An antibody Fv against a bacterial 3-hydroxyacyl-ACP dehydratase

The target is a bacterial 3-hydroxyacyl-ACP dehydratase, an enzyme of fatty acid synthesis. Its sequence is: MSLVNKQITDLVKNNLEYHDKTLCTKIKFDKSFVGFSGHFPDNPVLPGVIMIKVMTVMYELFKEKKYRLAQIKQAKFIEPILNDAIVNFFITINSENDNIILQGKILKSEKIVSKISLVLQEKLL

The starting binder is an antibody Fv: VH: QVQLQQSGAELVRPGASVTLSCKASGYGDYSYGIHWVKQTPVHGLEWIGTITLIIEDIAYNQKFKGKAILTAGKSSSTAYMELRSLTSEDSAVYYCTGQLTPLIYWGQGTLVTVSA VL: DVVMTQTPLSLPVSLGDQASISCRSSQSLYKRVLGSLLHWYLQKPGQSPNLLIYKASNRQSGVPDRFSGSGSGTDFTLKISRVEAEDLGVYFCSQSLYPPRTFGGGTKLEIK

A model of the two together, with the target as the first chain:
Amino acid sequence: MSLVNKQITDLVKNNLEYHDKTLCTKIKFDKSFVGFSGHFPDNPVLPGVIMIKVMTVMYELFKEKKYRLAQIKQAKFIEPILNDAIVNFFITINSENDNIILQGKILKSEKIVSKISLVLQEKLL
Amino acid sequence: QVQLQQSGAELVRPGASVTLSCKASGYGDYSYGIHWVKQTPVHGLEWIGTITLIIEDIAYNQKFKGKAILTAGKSSSTAYMELRSLTSEDSAVYYCTGQLTPLIYWGQGTLVTVSA
Amino acid sequence: DVVMTQTPLSLPVSLGDQASISCRSSQSLYKRVLGSLLHWYLQKPGQSPNLLIYKASNRQSGVPDRFSGSGSGTDFTLKISRVEAEDLGVYFCSQSLYPPRTFGGGTKLEIK
Repeated sequence: MSLVNKQITDLVKNNLEYHDKTLCTKIKFDKSFVGFSGHFPDNPVLPGVIMIKVMTVMYELFKEKKYRLAQIKQAKFIEPILNDAIVNFFITINSENDNIILQGKILKSEKIVSKISLVLQEKLL
Repeated sequence: QVQLQQSGAELVRPGASVTLSCKASGYGDYSYGIHWVKQTPVHGLEWIGTITLIIEDIAYNQKFKGKAILTAGKSSSTAYMELRSLTSEDSAVYYCTGQLTPLIYWGQGTLVTVSA
Repeated sequence: DVVMTQTPLSLPVSLGDQASISCRSSQSLYKRVLGSLLHWYLQKPGQSPNLLIYKASNRQSGVPDRFSGSGSGTDFTLKISRVEAEDLGVYFCSQSLYPPRTFGGGTKLEIK
């Protein structure tokens, strides 16, 4: 749909891997990433909503289905993510009734820099 | 390169427990899961479970839930597997392995022999 | 659990022969974004298993180009174009898409 969503999809699928209920990918957000647009150019910081979108796209690509964000159970941003950082996204997948629970840990340089827990629901039709 | 060094062979009696260790070194990719695999002539290779050391995420093969308990050491460079209530069916070679998608790195194996 | 069926169980060869090993899964191992999550391992006598092929057709670093993997979905093949003495041992296929991760029963490649 949007240019941001298209760029995220392309970035995610380059390194998407799946192991034992865990999806992971590795992304470098360079200065050309449109998700930095509208931010002050001197200090581009990756918005938290982009991290949430990455997690959602990871799961949608894996399931080959569309989902809506029903809830953000946790969003902890411990350290900012700057342009040119190489970032590892790990999401552990659980389901509870019709809810999909994604527990994300986002790492830079072998340190957890964000923890995000999402509840997704499948978009029907 | 990652290397996986396993603890030495074990000779144990039925009903006892044993703890096997697997030390990862040469790291740079802590996202790396440690899997445990049992090998016997009768059943071949069987996946026991996985622990992802840095995030302490654990997944078990249901067949081994309760038999095997996976943990990580304080340094998060060592994975452990406790085998409980040993029987002769637990006699096997046990491997630790990694990575996430394929099992690239394999330890040398630990022979466990359960004998009266 | 996903059942992995290998054929043959034993494959006697002469050095220099072509060898072909089949692996069939009870469920499709294909995801469009991930490929086919089917992997091949060789266990040489007295050694740990070693990865040869990942995601059906990708050779692991250091694996000779005489090894090739093919297939998708449920049917997979490992081929060795010219068998060498160092290729002898037991070959296992494995799937990593559906927990628990499962292995085939093995194919022993041995000299006639």

Binder residues are marked HC or LC for heavy or light chain, and unmarked residues belong to the target. Numbering is sequential along each chain and follows no antibody scheme.

The site includes a polar stretch from E17 to T22, a strand surface bearing F90, K105 and L107, and a helix ending near F62. Every structure here is a model, and every verdict on binding is computed from it rather than measured.

The first design is HC D57T/T101K/L103I. HC D57 hydrogen-bonds to T22 and HC T101 to E17, while HC L103 has no lasting contact. The prediction for this variant is much better binding, and it becomes the parent. HC K101 lies against E17 and forms a salt bridge, HC T57 only grazes the target, and HC H35 gains a hydrogen bond to D20. Pairing lysine with glutamate plausibly helps, though no edit is tested alone.

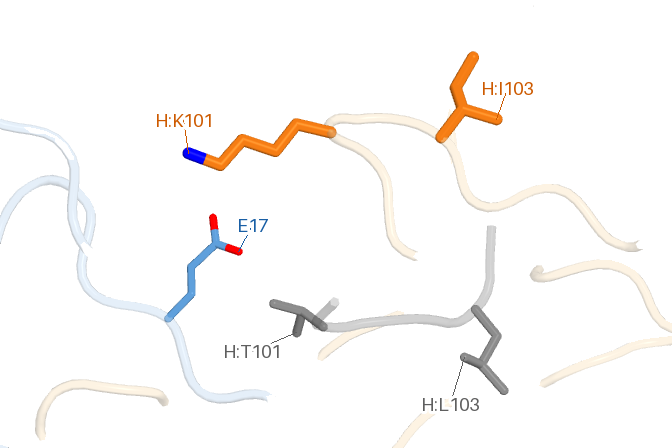
HC T101K/L103I near E17, with the old binder laid onto the new pose, old side chains gray, new ones orange and target residues blue. Each close-up shows one of several predicted models, with close polar atoms joined by dashes; only those that persist from model to model count as bonds in the text.

The next change is HC Y30V with LC R32K/A56G/P99V. LC R32 holds E64 by a salt bridge and a backbone hydrogen bond, LC P99 rests on K21, and the other two make no regular contact. The computed outcome is essentially no change, so the parent stays. LC V99 reaches D20 as well as K21, while LC K32 keeps only the backbone bond. Gain and loss may cancel.

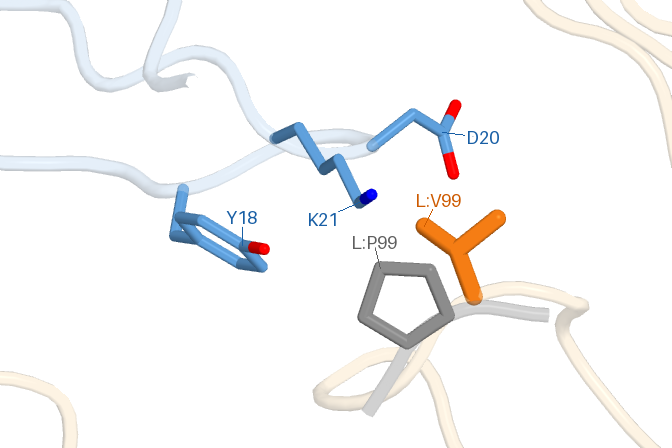
LC P99V beside Y18, D20 and K21.

HC T52I/L100Q/P102S with LC P99V replaces three residues without steady contacts and the proline on K21. With these edits, the binder is predicted to grip better, and it becomes the parent. HC I52 settles on T22 and F90, and LC V99 on D20 and K21, although the HC K101 salt bridge is lost. HC I54 also reaches F90, so fuller nonpolar cover of that ring is a likely contributor.

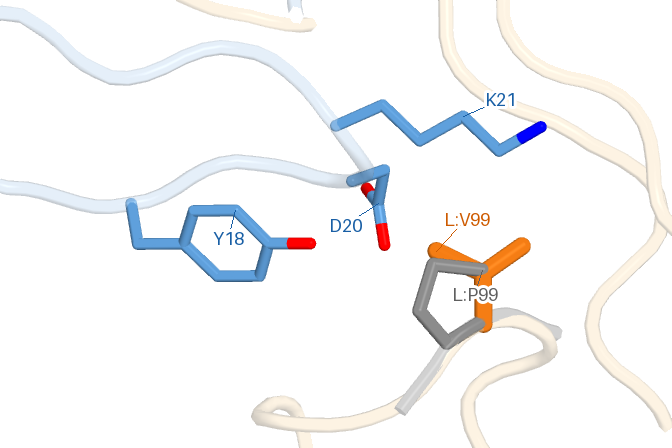
LC P99V with target residues Y18, D20 and K21.

In HC D29G/I55Y/T57R, the outgoing aspartate sits near the like-charged E110 and the threonine on T92. The isoleucine touches F90, K105 and L107, with a backbone hydrogen bond to K105. This variant is modelled as binding far worse and is dropped. HC Y55 bonds to T92 and the Q103 backbone but gives up L107 and the K105 bond. HC R57 bonds to the D20 backbone as other packing on D20 disappears. The larger side chains probably disturb a close fit.

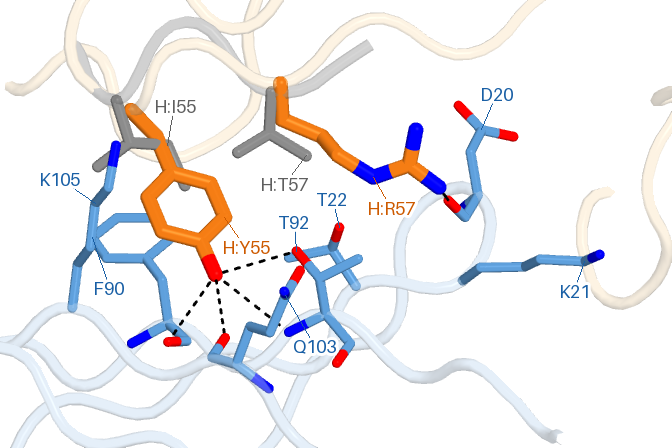
HC I55Y/T57R among D20, T22, F90, T92, Q103 and K105.

Another change combines HC I52V, at the contact with T22 and F90, and LC K31G/R32Q/S96D. LC K31 bonds to the F62 backbone, LC R32 bonds through its own backbone to E64, and LC S96 grazes Y18. The predicted outcome is a decline, and the parent stands. HC V52 and LC Q32 keep their contacts and LC D96 remains marginal, but glycine loses the F62 bond, one possible cause.

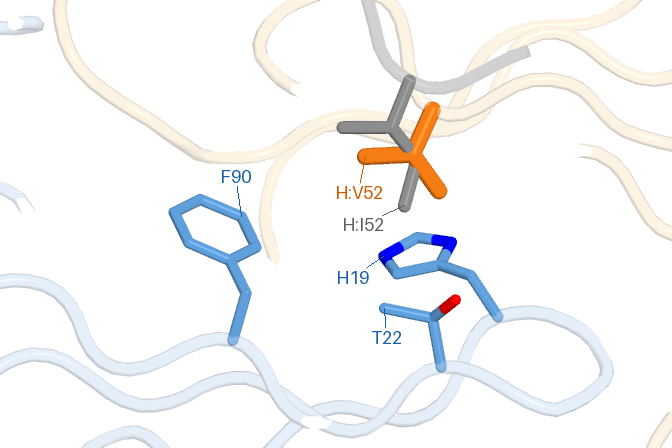
HC I52V beside H19, T22 and F90.

HC G33S/Q99E alters a CDR-H1 glycine with no stable contact and a CDR-H3 glutamine that skims H19. With this pair, the binder is expected to grip better, and both edits are carried forward. Both new residues press against H19, and HC S33 hydrogen-bonds to it. A hydroxyl and a carboxylate suit the polar imidazole ring, which probably explains the gain.

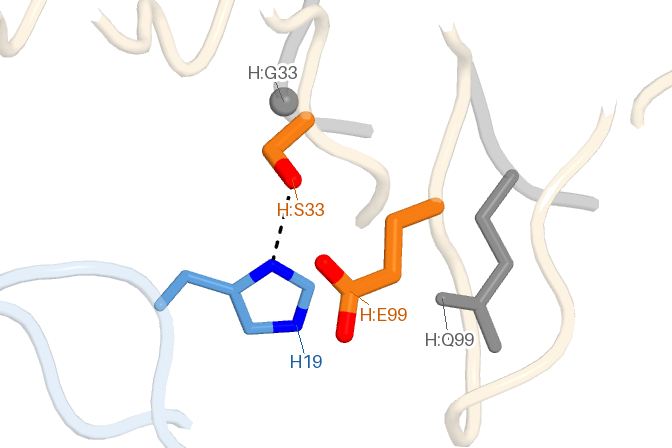
HC G33S/Q99E around H19.

HC E99G with LC R101K exchanges that glutamate on H19 and an arginine that both lies against D20 and pairs with its charge. The variant is predicted to bind worse and is set aside. LC K101 keeps the salt bridge without the packing, while HC G99 and the unedited HC S33 both lose H19. The glutamate may therefore help keep the serine engaged.

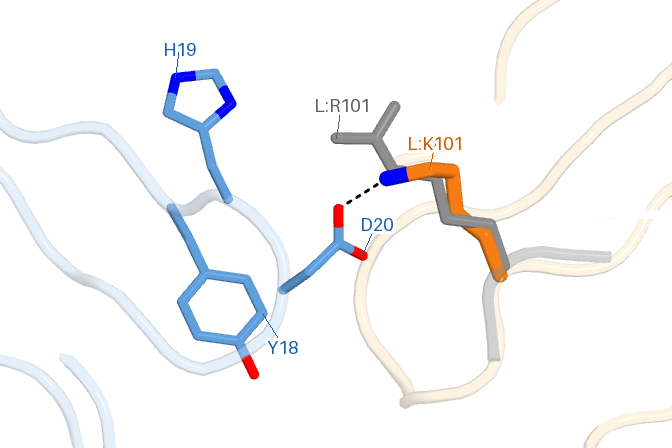
LC R101K near Y18, H19 and D20.

The binder next receives HC Y30R/S102L, where the tyrosine rests on E110 and the serine brushes E17. Computed binding declines, so the parent is kept. HC R30 makes a backbone hydrogen bond to E110 but no salt bridge, and HC L102 finds no steady partner. Lost packing may contribute, but the contacts offer no firm explanation.

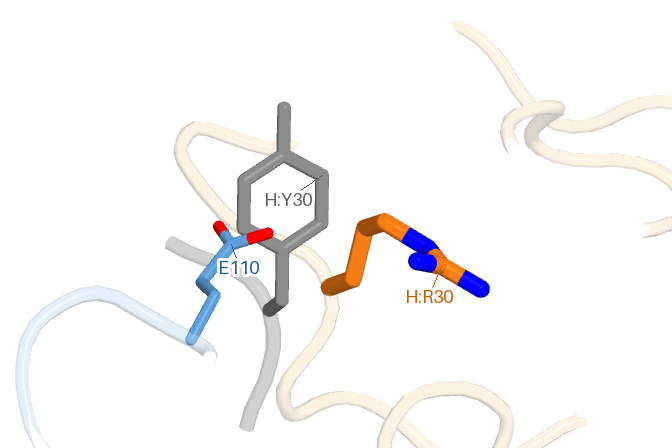
HC Y30R beside E110.

HC H35N/I55V/E99L/Q100H changes, respectively, a hydrogen-bond partner of D20, the isoleucine on F90, K105 and L107, the glutamate on H19 and a glutamine grazing E17. With these edits, the modelled grip is weaker, and none is retained. HC V55 and HC L99 preserve their contacts, but HC N35 scarcely reaches D20 and HC H100 has no regular contact. The HC D29 salt bridge to K26 and the HC K101 backbone bond to E17 also go, suggesting that lost polar pairings are the cost.

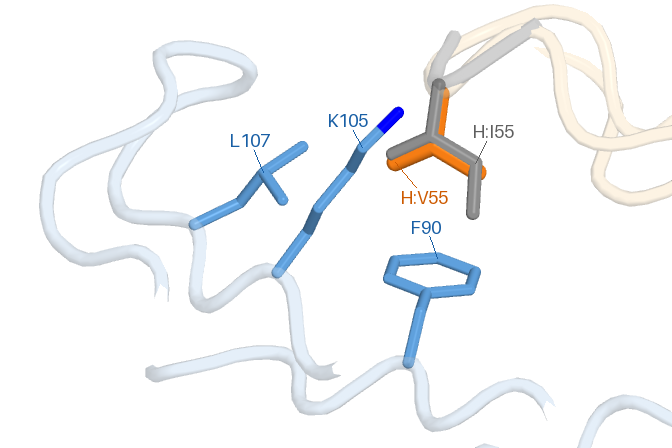
HC I55V against F90, K105 and L107.

HC S31N/I54V/I55K acts on a serine skimming N88 and F90 and on both isoleucines that cover F90 and L107. The prediction is far worse binding, and the parent remains. HC N31 bonds to N88 and meets F90, but HC V54 retains only L107 and HC K55 loses its hold altogether. A charged side chain is probably ill suited to a nonpolar patch beside the target's own K105.

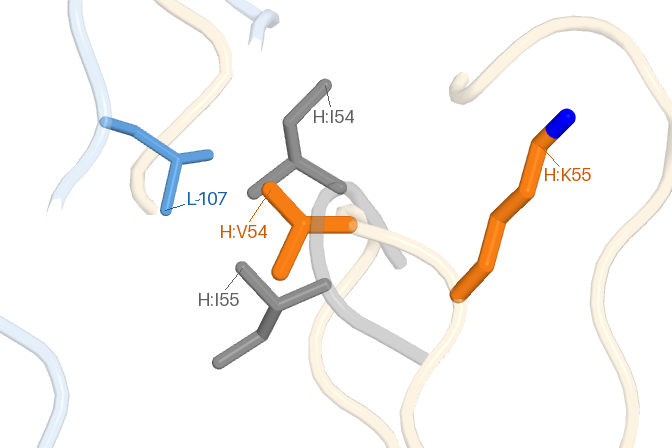
HC I54V/I55K near L107, with the old binder laid onto the new pose.

A change is made at two residues lying against D20, HC T50H/A59R, the threonine also supplying a hydrogen bond. The expected outcome is a decline, and the edits are discarded. HC H50 keeps both interactions, and HC R59 bonds to the backbones of D20 and I93, but its charge comes close to K21. That repulsion, with loss of the HC S33 bond to H19, may outweigh the new bonds.

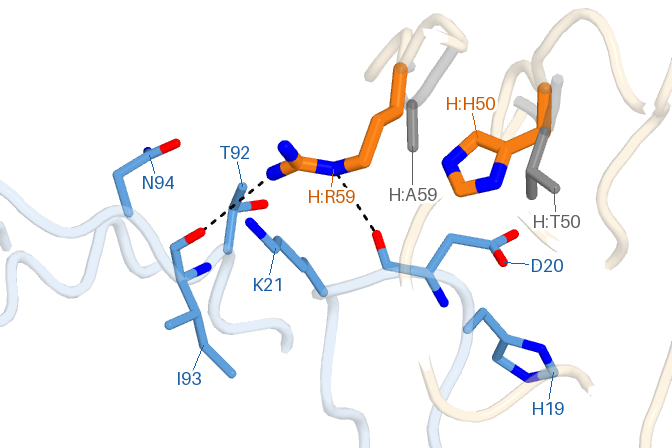
HC T50H/A59R among H19, D20, K21 and I93.

In HC Y30V/S31G/I54V with LC Y30L, the old HC Y30 touches E110, HC S31 skims N88 and F90, HC I54 covers F90, L107 and E110, and LC Y30 has no steady partner. With these edits, the predicted grip is about the same, and the parent stays. HC V30 meets S109 and E110, HC V54 keeps the isoleucine's partners, and the others remain peripheral. This tolerance of HC I54V points toward HC I55K as the main cause of the earlier large loss.

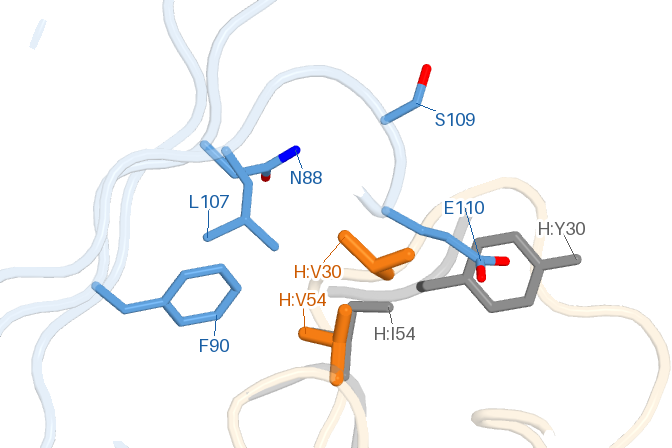
HC Y30V/I54V near F90, L107, S109 and E110.

HC K101Y with LC S96E replaces a lysine that rests on E17 and bonds to it through the backbone, and the serine grazing Y18. This variant is computed to bind worse and is not kept. HC Y101 preserves both contacts and adds a hydrogen bond to K26, while LC E96 stays marginal. The contacts do not explain the decline, though a more negative binder may suit E17 and D20 less well.

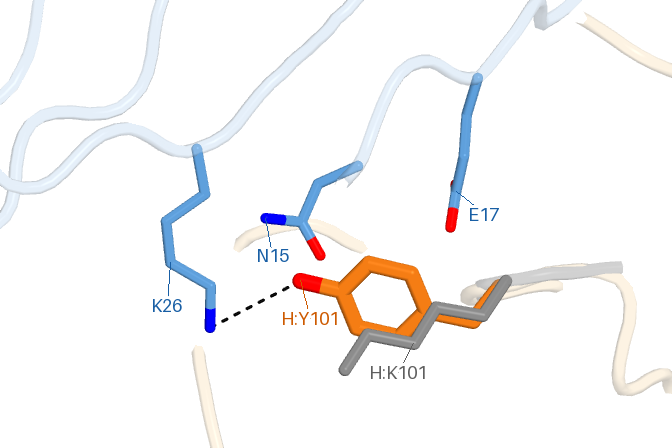
HC K101Y beside N15, E17 and K26.

The change HC Y30S/T50I/I52T involves the tyrosine on E110, the threonine bonded to D20 and the isoleucine on T22 and F90. The predicted outcome is a steep decline, leaving the parent in place. HC S30 hardly reaches E110, HC I50 abuts D20 without a hydrogen bond, and HC T52 loses its partners. HC S33 also lets go of H19. Weakening the polar and nonpolar patches together probably accounts for the size of the loss.

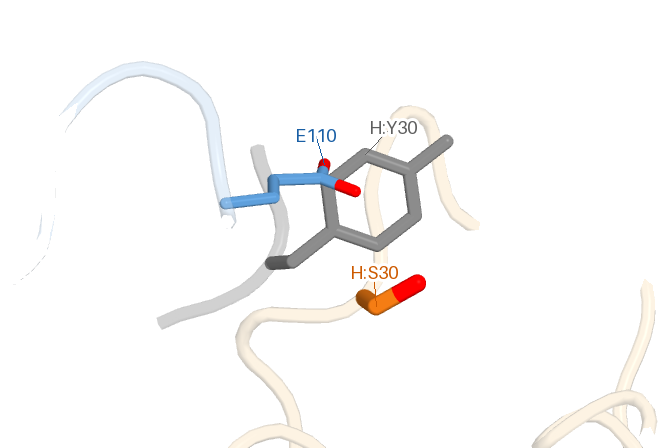
HC Y30S beside E110.

The best design overall carries HC G33S/T52I/D57T/Q99E/L100Q/T101K/P102S/L103I and LC P99V, and is predicted to bind far better than the start: VH: QVQLQQSGAELVRPGASVTLSCKASGYGDYSYSIHWVKQTPVHGLEWIGTIILIIETIAYNQKFKGKAILTAGKSSSTAYMELRSLTSEDSAVYYCTGEQKSIIYWGQGTLVTVSA VL: DVVMTQTPLSLPVSLGDQASISCRSSQSLYKRVLGSLLHWYLQKPGQSPNLLIYKASNRQSGVPDRFSGSGSGTDFTLKISRVEAEDLGVYFCSQSLYVPRTFGGGTKLEIK

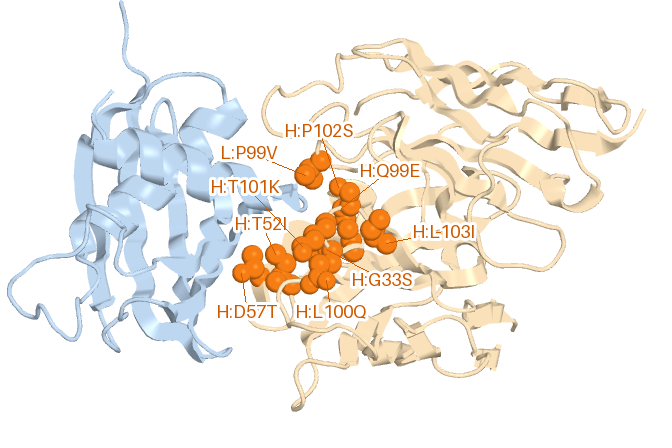
The final complex, with the target pale blue, the binder pale orange and side chains that differ from the start as orange spheres.

The predictions favor polar partners for the polar stretch: serine at HC 33 and glutamate at HC 99 for H19, hydrogen-bond donors at HC 35 and HC 50 with arginine at LC 101 for D20, and lysine at HC 101 beside E17. Over F90 and L107 they favor branched aliphatic residues at HC 52, 54 and 55, with valine apparently tolerated at HC 54. On the helical side, LC K31 bonds to the F62 backbone while LC V33 and LC L34 cover L16, L61 and F62.

Because the edits come in groups, individual preferences remain inferences. The models argue against charge or aromatic bulk at HC 55, arginine at HC 57 or HC 59, acids at LC 96, and removal of hydrogen bonds to D20. Added hydrogen bonds bring no predicted benefit here when they come at the expense of the nonpolar fit.